Engineer: The target is a bacterial bifunctional riboflavin kinase/FMN adenylyltransferase, possibly just one domain of it. The site spans an exposed strand edge and the helices and loops around it.

The target sequence is: MAIGAFDGMHRGHQALFQKLSLNGAVAVIDKGYAVLTPGYERCIHTSYPCYFFPLQKIRHLDAKGFLDLLQKRFPSLQRVVVGYDFAFGKDRKYGIDDLEKLFHGEVIVVEEVQIDGIAVHSRTIKELLRHGDIRMANRMLGRTYSIAGSVQKGLGLGKKKLVATLNLKIKDFLLPKEGVYATWSGLGGEIFPSVTFIGKRESVDGSFSIETHIIDKKIDYPVEAVRIYFVQFLRENRKFDSFTSLKRQIESDIRMAKEIVCV

The starting design, a 74-residue minibinder, is: MSKRFRELIKKLVNGDELSEEELAKLVKEFAKEFDVKIFFVDADEMKKYPDEGVNLAESDEEAAKILKEALKKR

Structure prediction before any mutation:
Amino acid sequence: MAIGAFDGMHRGHQALFQKLSLNGAVAVIDKGYAVLTPGYERCIHTSYPCYFFPLQKIRHLDAKGFLDLLQKRFPSLQRVVVGYDFAFGKDRKYGIDDLEKLFHGEVIVVEEVQIDGIAVHSRTIKELLRHGDIRMANRMLGRTYSIAGSVQKGLGLGKKKLVATLNLKIKDFLLPKEGVYATWSGLGGEIFPSVTFIGKRESVDGSFSIETHIIDKKIDYPVEAVRIYFVQFLRENRKFDSFTSLKRQIESDIRMAKEIVCV
Amino acid sequence: MSKRFRELIKKLVNGDELSEEELAKLVKEFAKEFDVKIFFVDADEMKKYPDEGVNLAESDEEAAKILKEALKKR
């Protein structure tokens, strides 16, 4: 069993899962504030079964109490896999040494994973996303960062926009830096090349929006759910003085995105 | 599909008792082969995760029921 918070299911986490047996499982210590993989999103990035343990229900346990909880739920538990920085119990005062003393099975401790000499951590990935460094964040994740949400009505701006867009409501996910991105959009079981805008609509009403344009395809069926895969940051948001300059920029954004996601 | 996986499917369909290891293997194989994923949560946490097209299970028995229903739909 691999044990951790697993916000992001990143390469450091996947290194733990590689130590699992065929019948292994993932024990999620849920802190309630995961944003790279909120709630059940953790389970889509592994084929191992995920078991959720709310931190508030277990934070009062000592090391023995925590292990007794796991052994009661999983009578066949023979292997525990944890990261090098693992801490548990009241005030996180119990560590790997306590686990090794008290657990009758095998304890595997997985060393820090690094990319370009930088440790892979959920905190580092969050900072990279907040600064728009999508490519490094994706390398640390070992996948293309994605967010899921629902399509909502636009703000009534659909009367002859320059391009058709899907307006998105995203809940619980960390949004990357405001700006324009080359993306893939998952709709109806298919993945499409797209351009995604995050930020305030400075040239409209100043409201915050998340909008995606499907490149070179008209979506003529109702779409309720969407998944956005962030490939590359294109530019920061700009305020435009004319319709002509706005149109030119949107056309350039689509061309740049095509070169990145349409290969 | 492996011989062991076929044997576990037979136990599932017949309603035979499954160990937690046997069920964990079935859950893993269903996620891999059929894209059927189950989240194991307790009853209190069920209220946090509204039914938005995800399979939530409070127990191994509930998970087995979800997998059995998924087989019938195929």

How do the two meet?

Analyst: The structures and binding outcomes here are all predictions, with no measurements behind them. The binder's first strand pairs with the target's strand edge, through backbone hydrogen bonds from binder F40 to target C50 and F52. The binder's second helix lies across target loops, while its D42 and D44 form salt bridges with target K57, and its D60 with target R73.

Engineer: That is our working design, and each round edits whichever design is best so far. Does the D44N variant retain less affinity for the target?

Analyst: Yes, it is predicted to retain less. Binder D44 sits in the loop after the first strand. Asparagine has a similar shape but lacks the charge that pairs with target K57, which may explain the loss. The variant has no reliable pose, so its contacts are unknown.

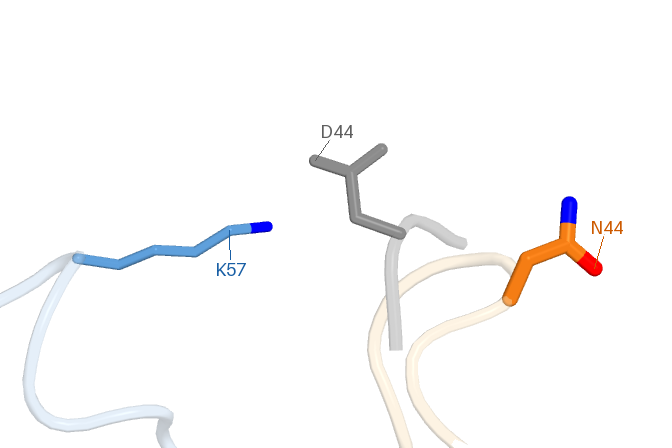
D44N is overlaid on the working design's pose near target K57, with the old side chain gray, the new one orange and target residues blue. These views use one predicted model apiece and draw its polar contacts as dashes; the description keeps to bonds found in a majority of the models.

Engineer: In what direction, if any, would E45D move binding?

Analyst: Downward, by prediction. Binder E45, in the same loop, rests against target P54 and lies near the like-charged target D30. Aspartate keeps the charge on a shorter side chain, so reach may matter, though the modelled placement is too uncertain to confirm that.

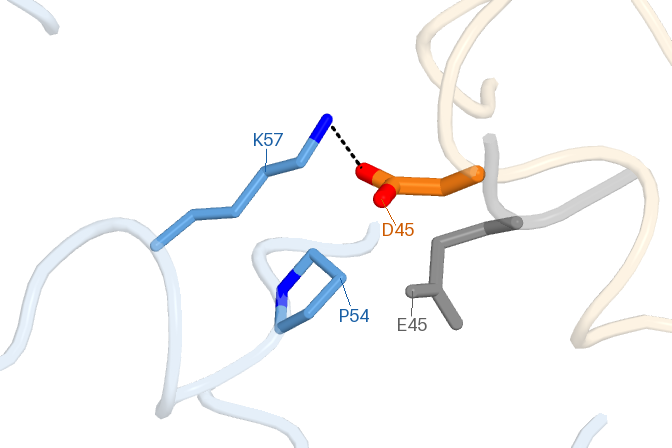
E45D is shown with target P54 and K57.

Engineer: If K37N went into the binder, would the complex be more or less stable?

Analyst: Less stable, as modelled. From the first strand, binder K37 touches target I44 and hydrogen-bonds to the backbone of target C43 and I44. No dependable pose emerges for the variant, but a short, neutral asparagine plausibly cannot replace that long, charged donor.

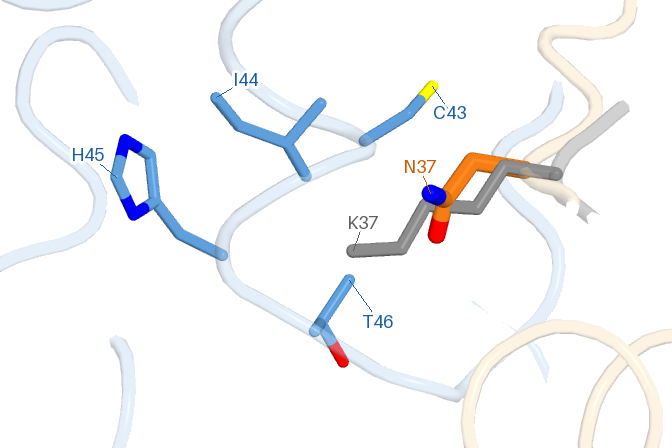
K37N is shown with target C43, I44, H45 and T46.

Engineer: Would the binder bind better or worse after A31H with V54L?

Analyst: Worse, the prediction says. Binder A31, in the second helix, only grazes target S47, and binder V54, in a loop, leans on target Y40. Both edits add bulk, so crowding is possible, but with paired edits and no trustworthy pose, neither can take the blame.

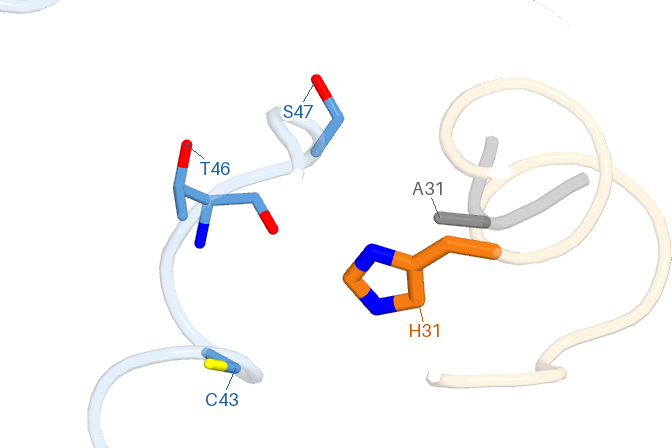
A31H is shown with target C43, T46 and S47.

Engineer: After K28R, how well does this binder bind?

Analyst: It is expected to bind better, and K28R enters the working design. The lysine, in the second helix, touches target S47 and Y48 and hydrogen-bonds to the backbone of target L22. Arginine lies against all of them and hydrogen-bonds to Y48 instead, so its broad, flat guanidinium group may suit these loops. Nearby, binder E21 gains a hydrogen bond to target N23, and binder K32 meets target S47.

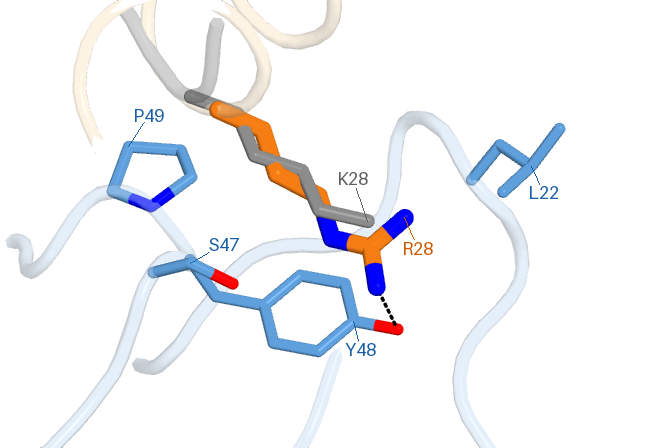
K28R is shown with target L22, S47, Y48 and P49.

Engineer: How would you characterise the impact of K32D on the bound state?

Analyst: The modelled bound state is destabilised. This second-helix position trades lysine's packing against target S47 for a hydrogen bond to it. That bond may not repay the cost of drawing a carboxylate out of water, and aspartate also tends to weaken helices.

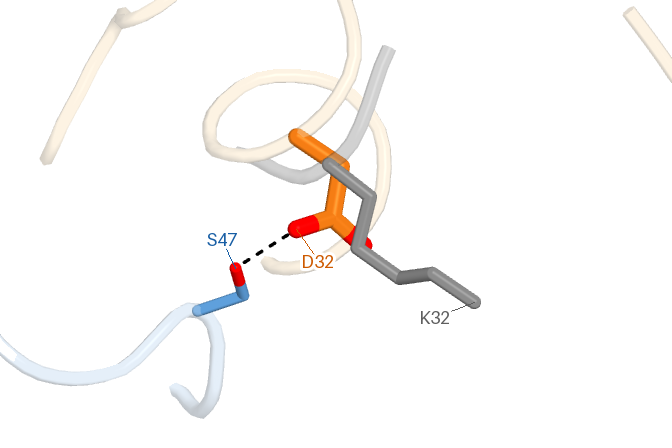
K32D is shown with target S47.

Engineer: Does the variant with E20R and K32L retain less affinity than the working design?

Analyst: Yes, its computed affinity is lower. Binder E20, early in the second helix, touches target F74 and P75 and hydrogen-bonds to the backbone and side chain of target S76. Arginine gives up S76 for the backbone of target R73, bringing positive charges together. Binder L32 still touches target S47. Position 20 looks the likelier cause, but this round does not separate the edits.

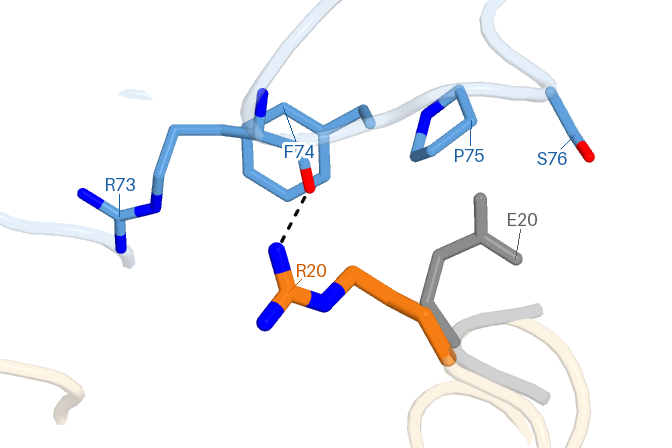
E20R is shown with target R73, F74, P75 and S76.

Engineer: Which way, if at all, would E20M move binding?

Analyst: Predicted binding moves downward. Methionine lies against target R73 and F74 but makes no hydrogen bonds to target S76. Both replacements for binder E20 lose those bonds, which suggests that this loop favors a carboxylate to accept them.

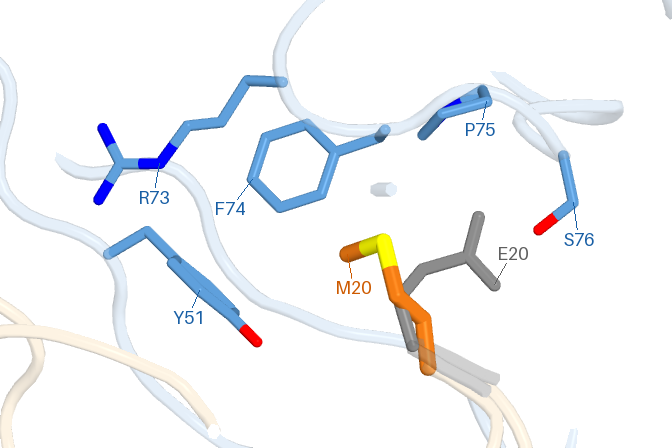
E20M is shown with target Y51, R73, F74, P75 and S76.

Engineer: With K37R and F39A in the binder, would the complex be more or less stable?

Analyst: Far more stable, by prediction, and both edits are carried forward. In the first strand, binder R37 keeps lysine's contact with target I44 and its hydrogen bond to the backbone of target T46, but drops the bond to I44. Binder F39 touches target G39, Y40, C43, C50 and F52, whereas alanine reaches only F52.

Elsewhere, binder R28 gains a hydrogen bond to target S47, binder E45 a backbone hydrogen bond with target Y40, and binder K48 a salt bridge with target D30. Removing the ring may let the neighbouring loop settle, but the credit belongs to the pair.

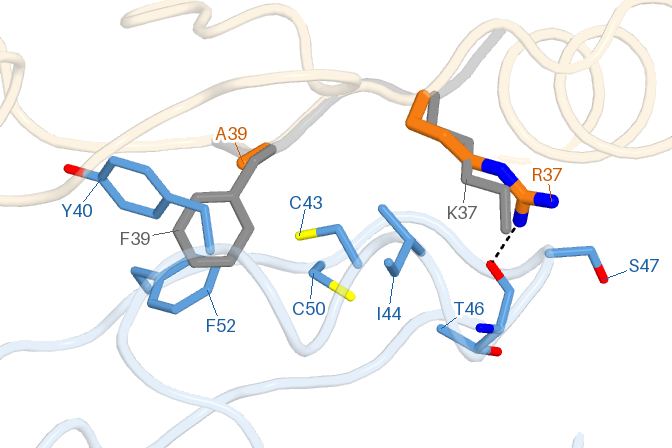
F39A and K37R are shown with target Y40, C43, I44, T46, C50 and F52.

Engineer: Would it bind better or worse after R28E with F40N?

Analyst: Far worse, as computed. R28E reverses the charge of a side chain that hydrogen-bonds to target S47 and Y48. F40N removes the ring lying against target P49 and Y51, right where the strands pair. Either could be costly, and the variant cannot be placed reliably enough to say more.

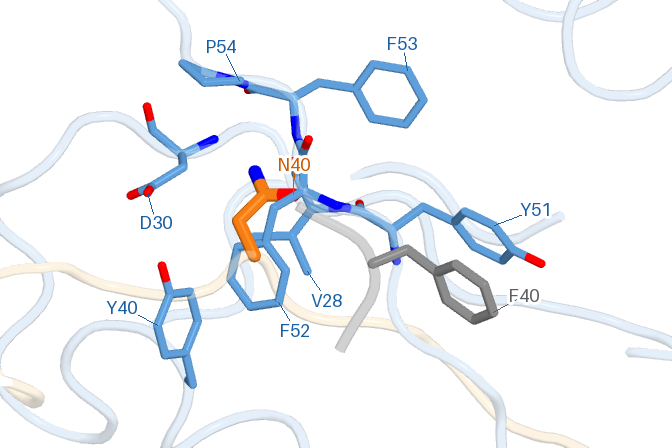
F40N is overlaid on the working design's pose near target Y40, Y51, F52 and P54.

Engineer: How well does it bind after K25E?

Analyst: Better than before, by prediction, so K25E joins the working design. Lysine and glutamate both touch target N23 from the second helix. Binder A24 now meets N23 too, while binder R28 loses its hydrogen bonds to target S47 and Y48. These contacts do not clearly explain the gain.

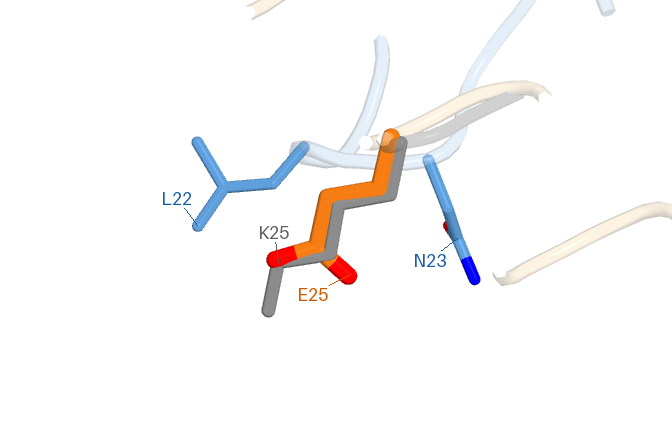
K25E is shown with target L22 and N23.

Engineer: What is the impact of E62T on the bound state?

Analyst: It is predicted to be destabilised. Position 62, in the binder's third helix, makes no lasting target contact with either side chain. Yet binder E45 loses its hold on target Y40 and P54, and binder K48 its bridge to target D30. The effect seems indirect, and its route is unclear.

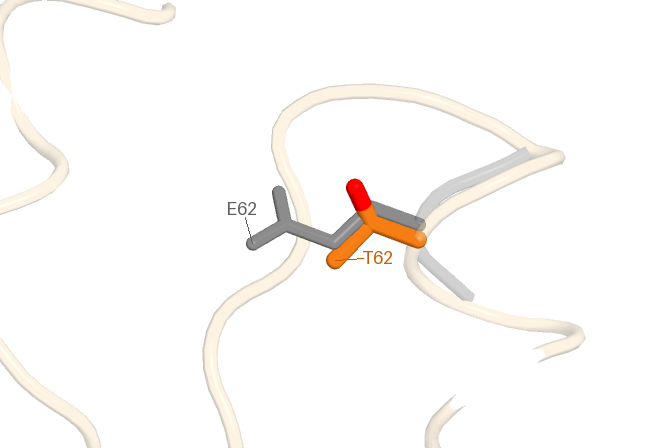
E62T is shown with no target residue close enough to draw.

Engineer: Does the variant with A24L and L56H retain less affinity?

Analyst: Yes, far less, as modelled. In the second helix, binder L24 keeps alanine's contact with target N23 and reaches target P49 and Y51. In the second strand, binder H56 touches target Y40, as leucine does. Meanwhile binder E20 loses target P75 and the backbone of target S76. The added bulk may displace the helix, or the more polar histidine may suit Y40 poorly.

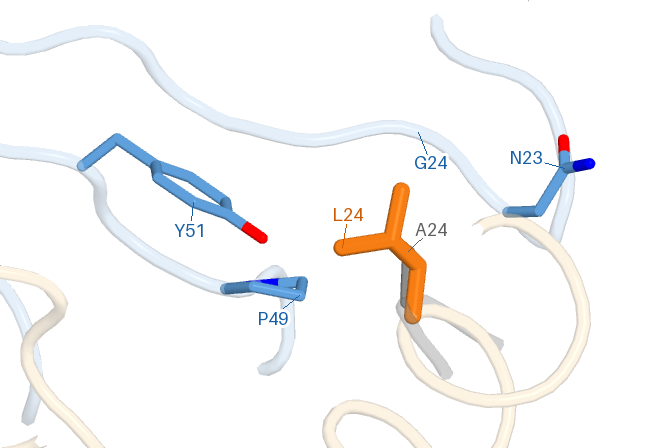
A24L is shown with target N23, G24, P49 and Y51.

Engineer: In what direction, if any, would D51S move binding?

Analyst: Predicted binding stays about level, and the working design keeps D51. Either side chain touches target Y40 from this binder loop, so the charge seems dispensable. Binder V54 loses its contact with Y40 at no evident net cost.

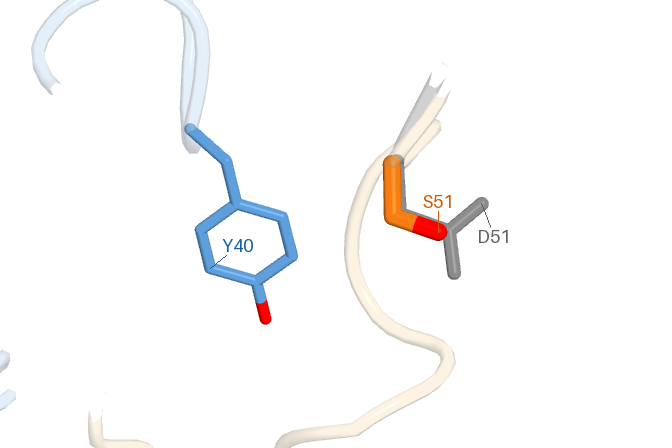
D51S is shown with target Y40.

Engineer: If A31R went in, would the complex be more or less stable?

Analyst: Far less stable, the prediction says. Binder A31 sits against target S47. Arginine keeps that contact and adds a hydrogen bond to the backbone of target I44, but binder R37 loses its bond to target T46, and binder A24 and Y49 lose contacts too. The long side chain appears to unsettle its surroundings.

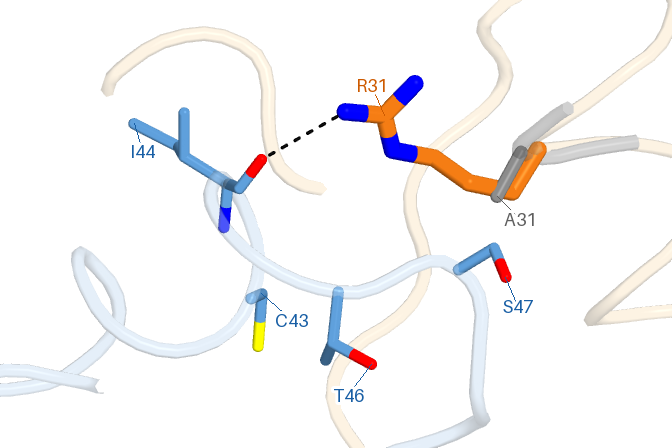
A31R is shown with target C43, I44, T46 and S47.

Engineer: Would the binder bind better or worse after A31I?

Analyst: Far worse, as computed. Isoleucine touches target P49 in place of S47, while binder E20, Y49 and D51 lose contact with target P75, D30 and Y40, respectively. Since charged and hydrophobic replacements both fare badly, size is the likely problem, which also fits the round containing A31H.

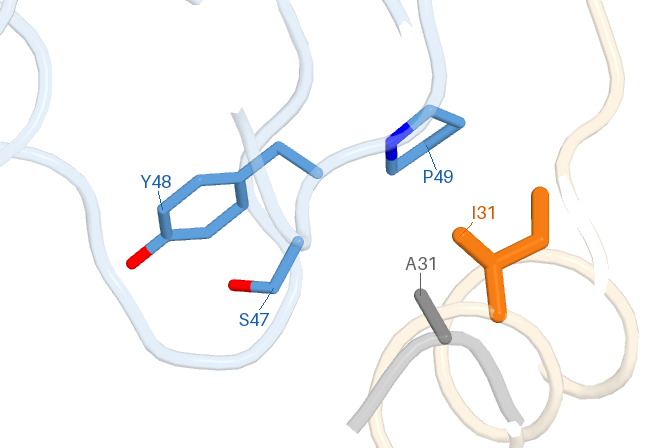
A31I is shown with target S47, Y48 and P49.

Engineer: After P50L, how well does this binder bind?

Analyst: It is expected to bind far less well. Binder P50, in a loop, only brushes target Y40 and D172, and leucine finds no consistent partner. Its neighbours K48 and Y49 lose their salt bridge and packing, respectively, with target D30. Proline's rigid backbone may be what holds them in position.

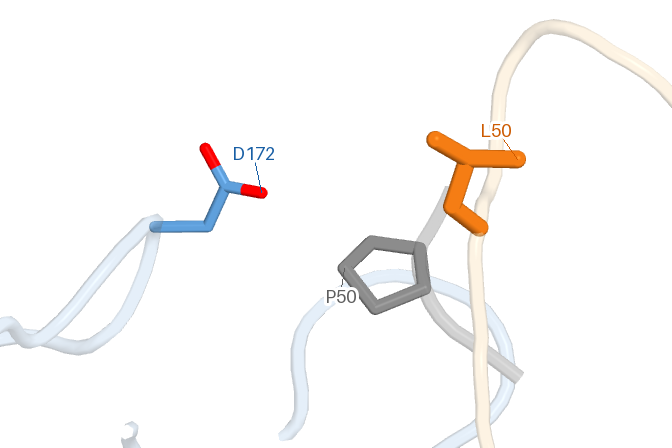
P50L is shown with target D172.

Engineer: Which design ranks best overall?

Analyst: The one carrying K25E, K28R, K37R and F39A. Its interface is confidently modelled, and it is predicted to bind far better than the start.

Its sequence is: MSKRFRELIKKLVNGDELSEEELAELVREFAKEFDVRIAFVDADEMKKYPDEGVNLAESDEEAAKILKEALKKR

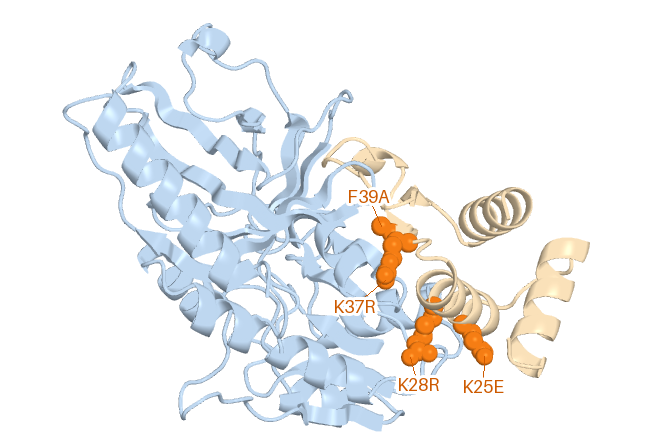
The whole final complex is shown with the target pale blue, the binder pale orange and the side chains that differ from the start as orange spheres.

Engineer: What does this target want from a binder?

Analyst: The predictions favor a strand paired with target C50 and F52, with aromatic binder F40 against target P49 and Y51, and with long, positive R37 and small A39 together on that strand. On the binder's second helix, they favor E20 accepting hydrogen bonds from target S76, R28 against target L22, S47 and Y48, and glutamate over lysine at position 25.

In the binder's loop, they favor acidic D44 beside target K57, glutamate's reach at position 45, and proline at 50, which may present K48 and Y49 to target D30. Binder position 51 tolerates serine.

They disfavor bulk at binder position 31 and possibly 24, aspartate at 32, asparagine at 37, and threonine at 62 despite its lack of steady target contact. A new contact is no sure gain in predicted binding, especially when it displaces those around it.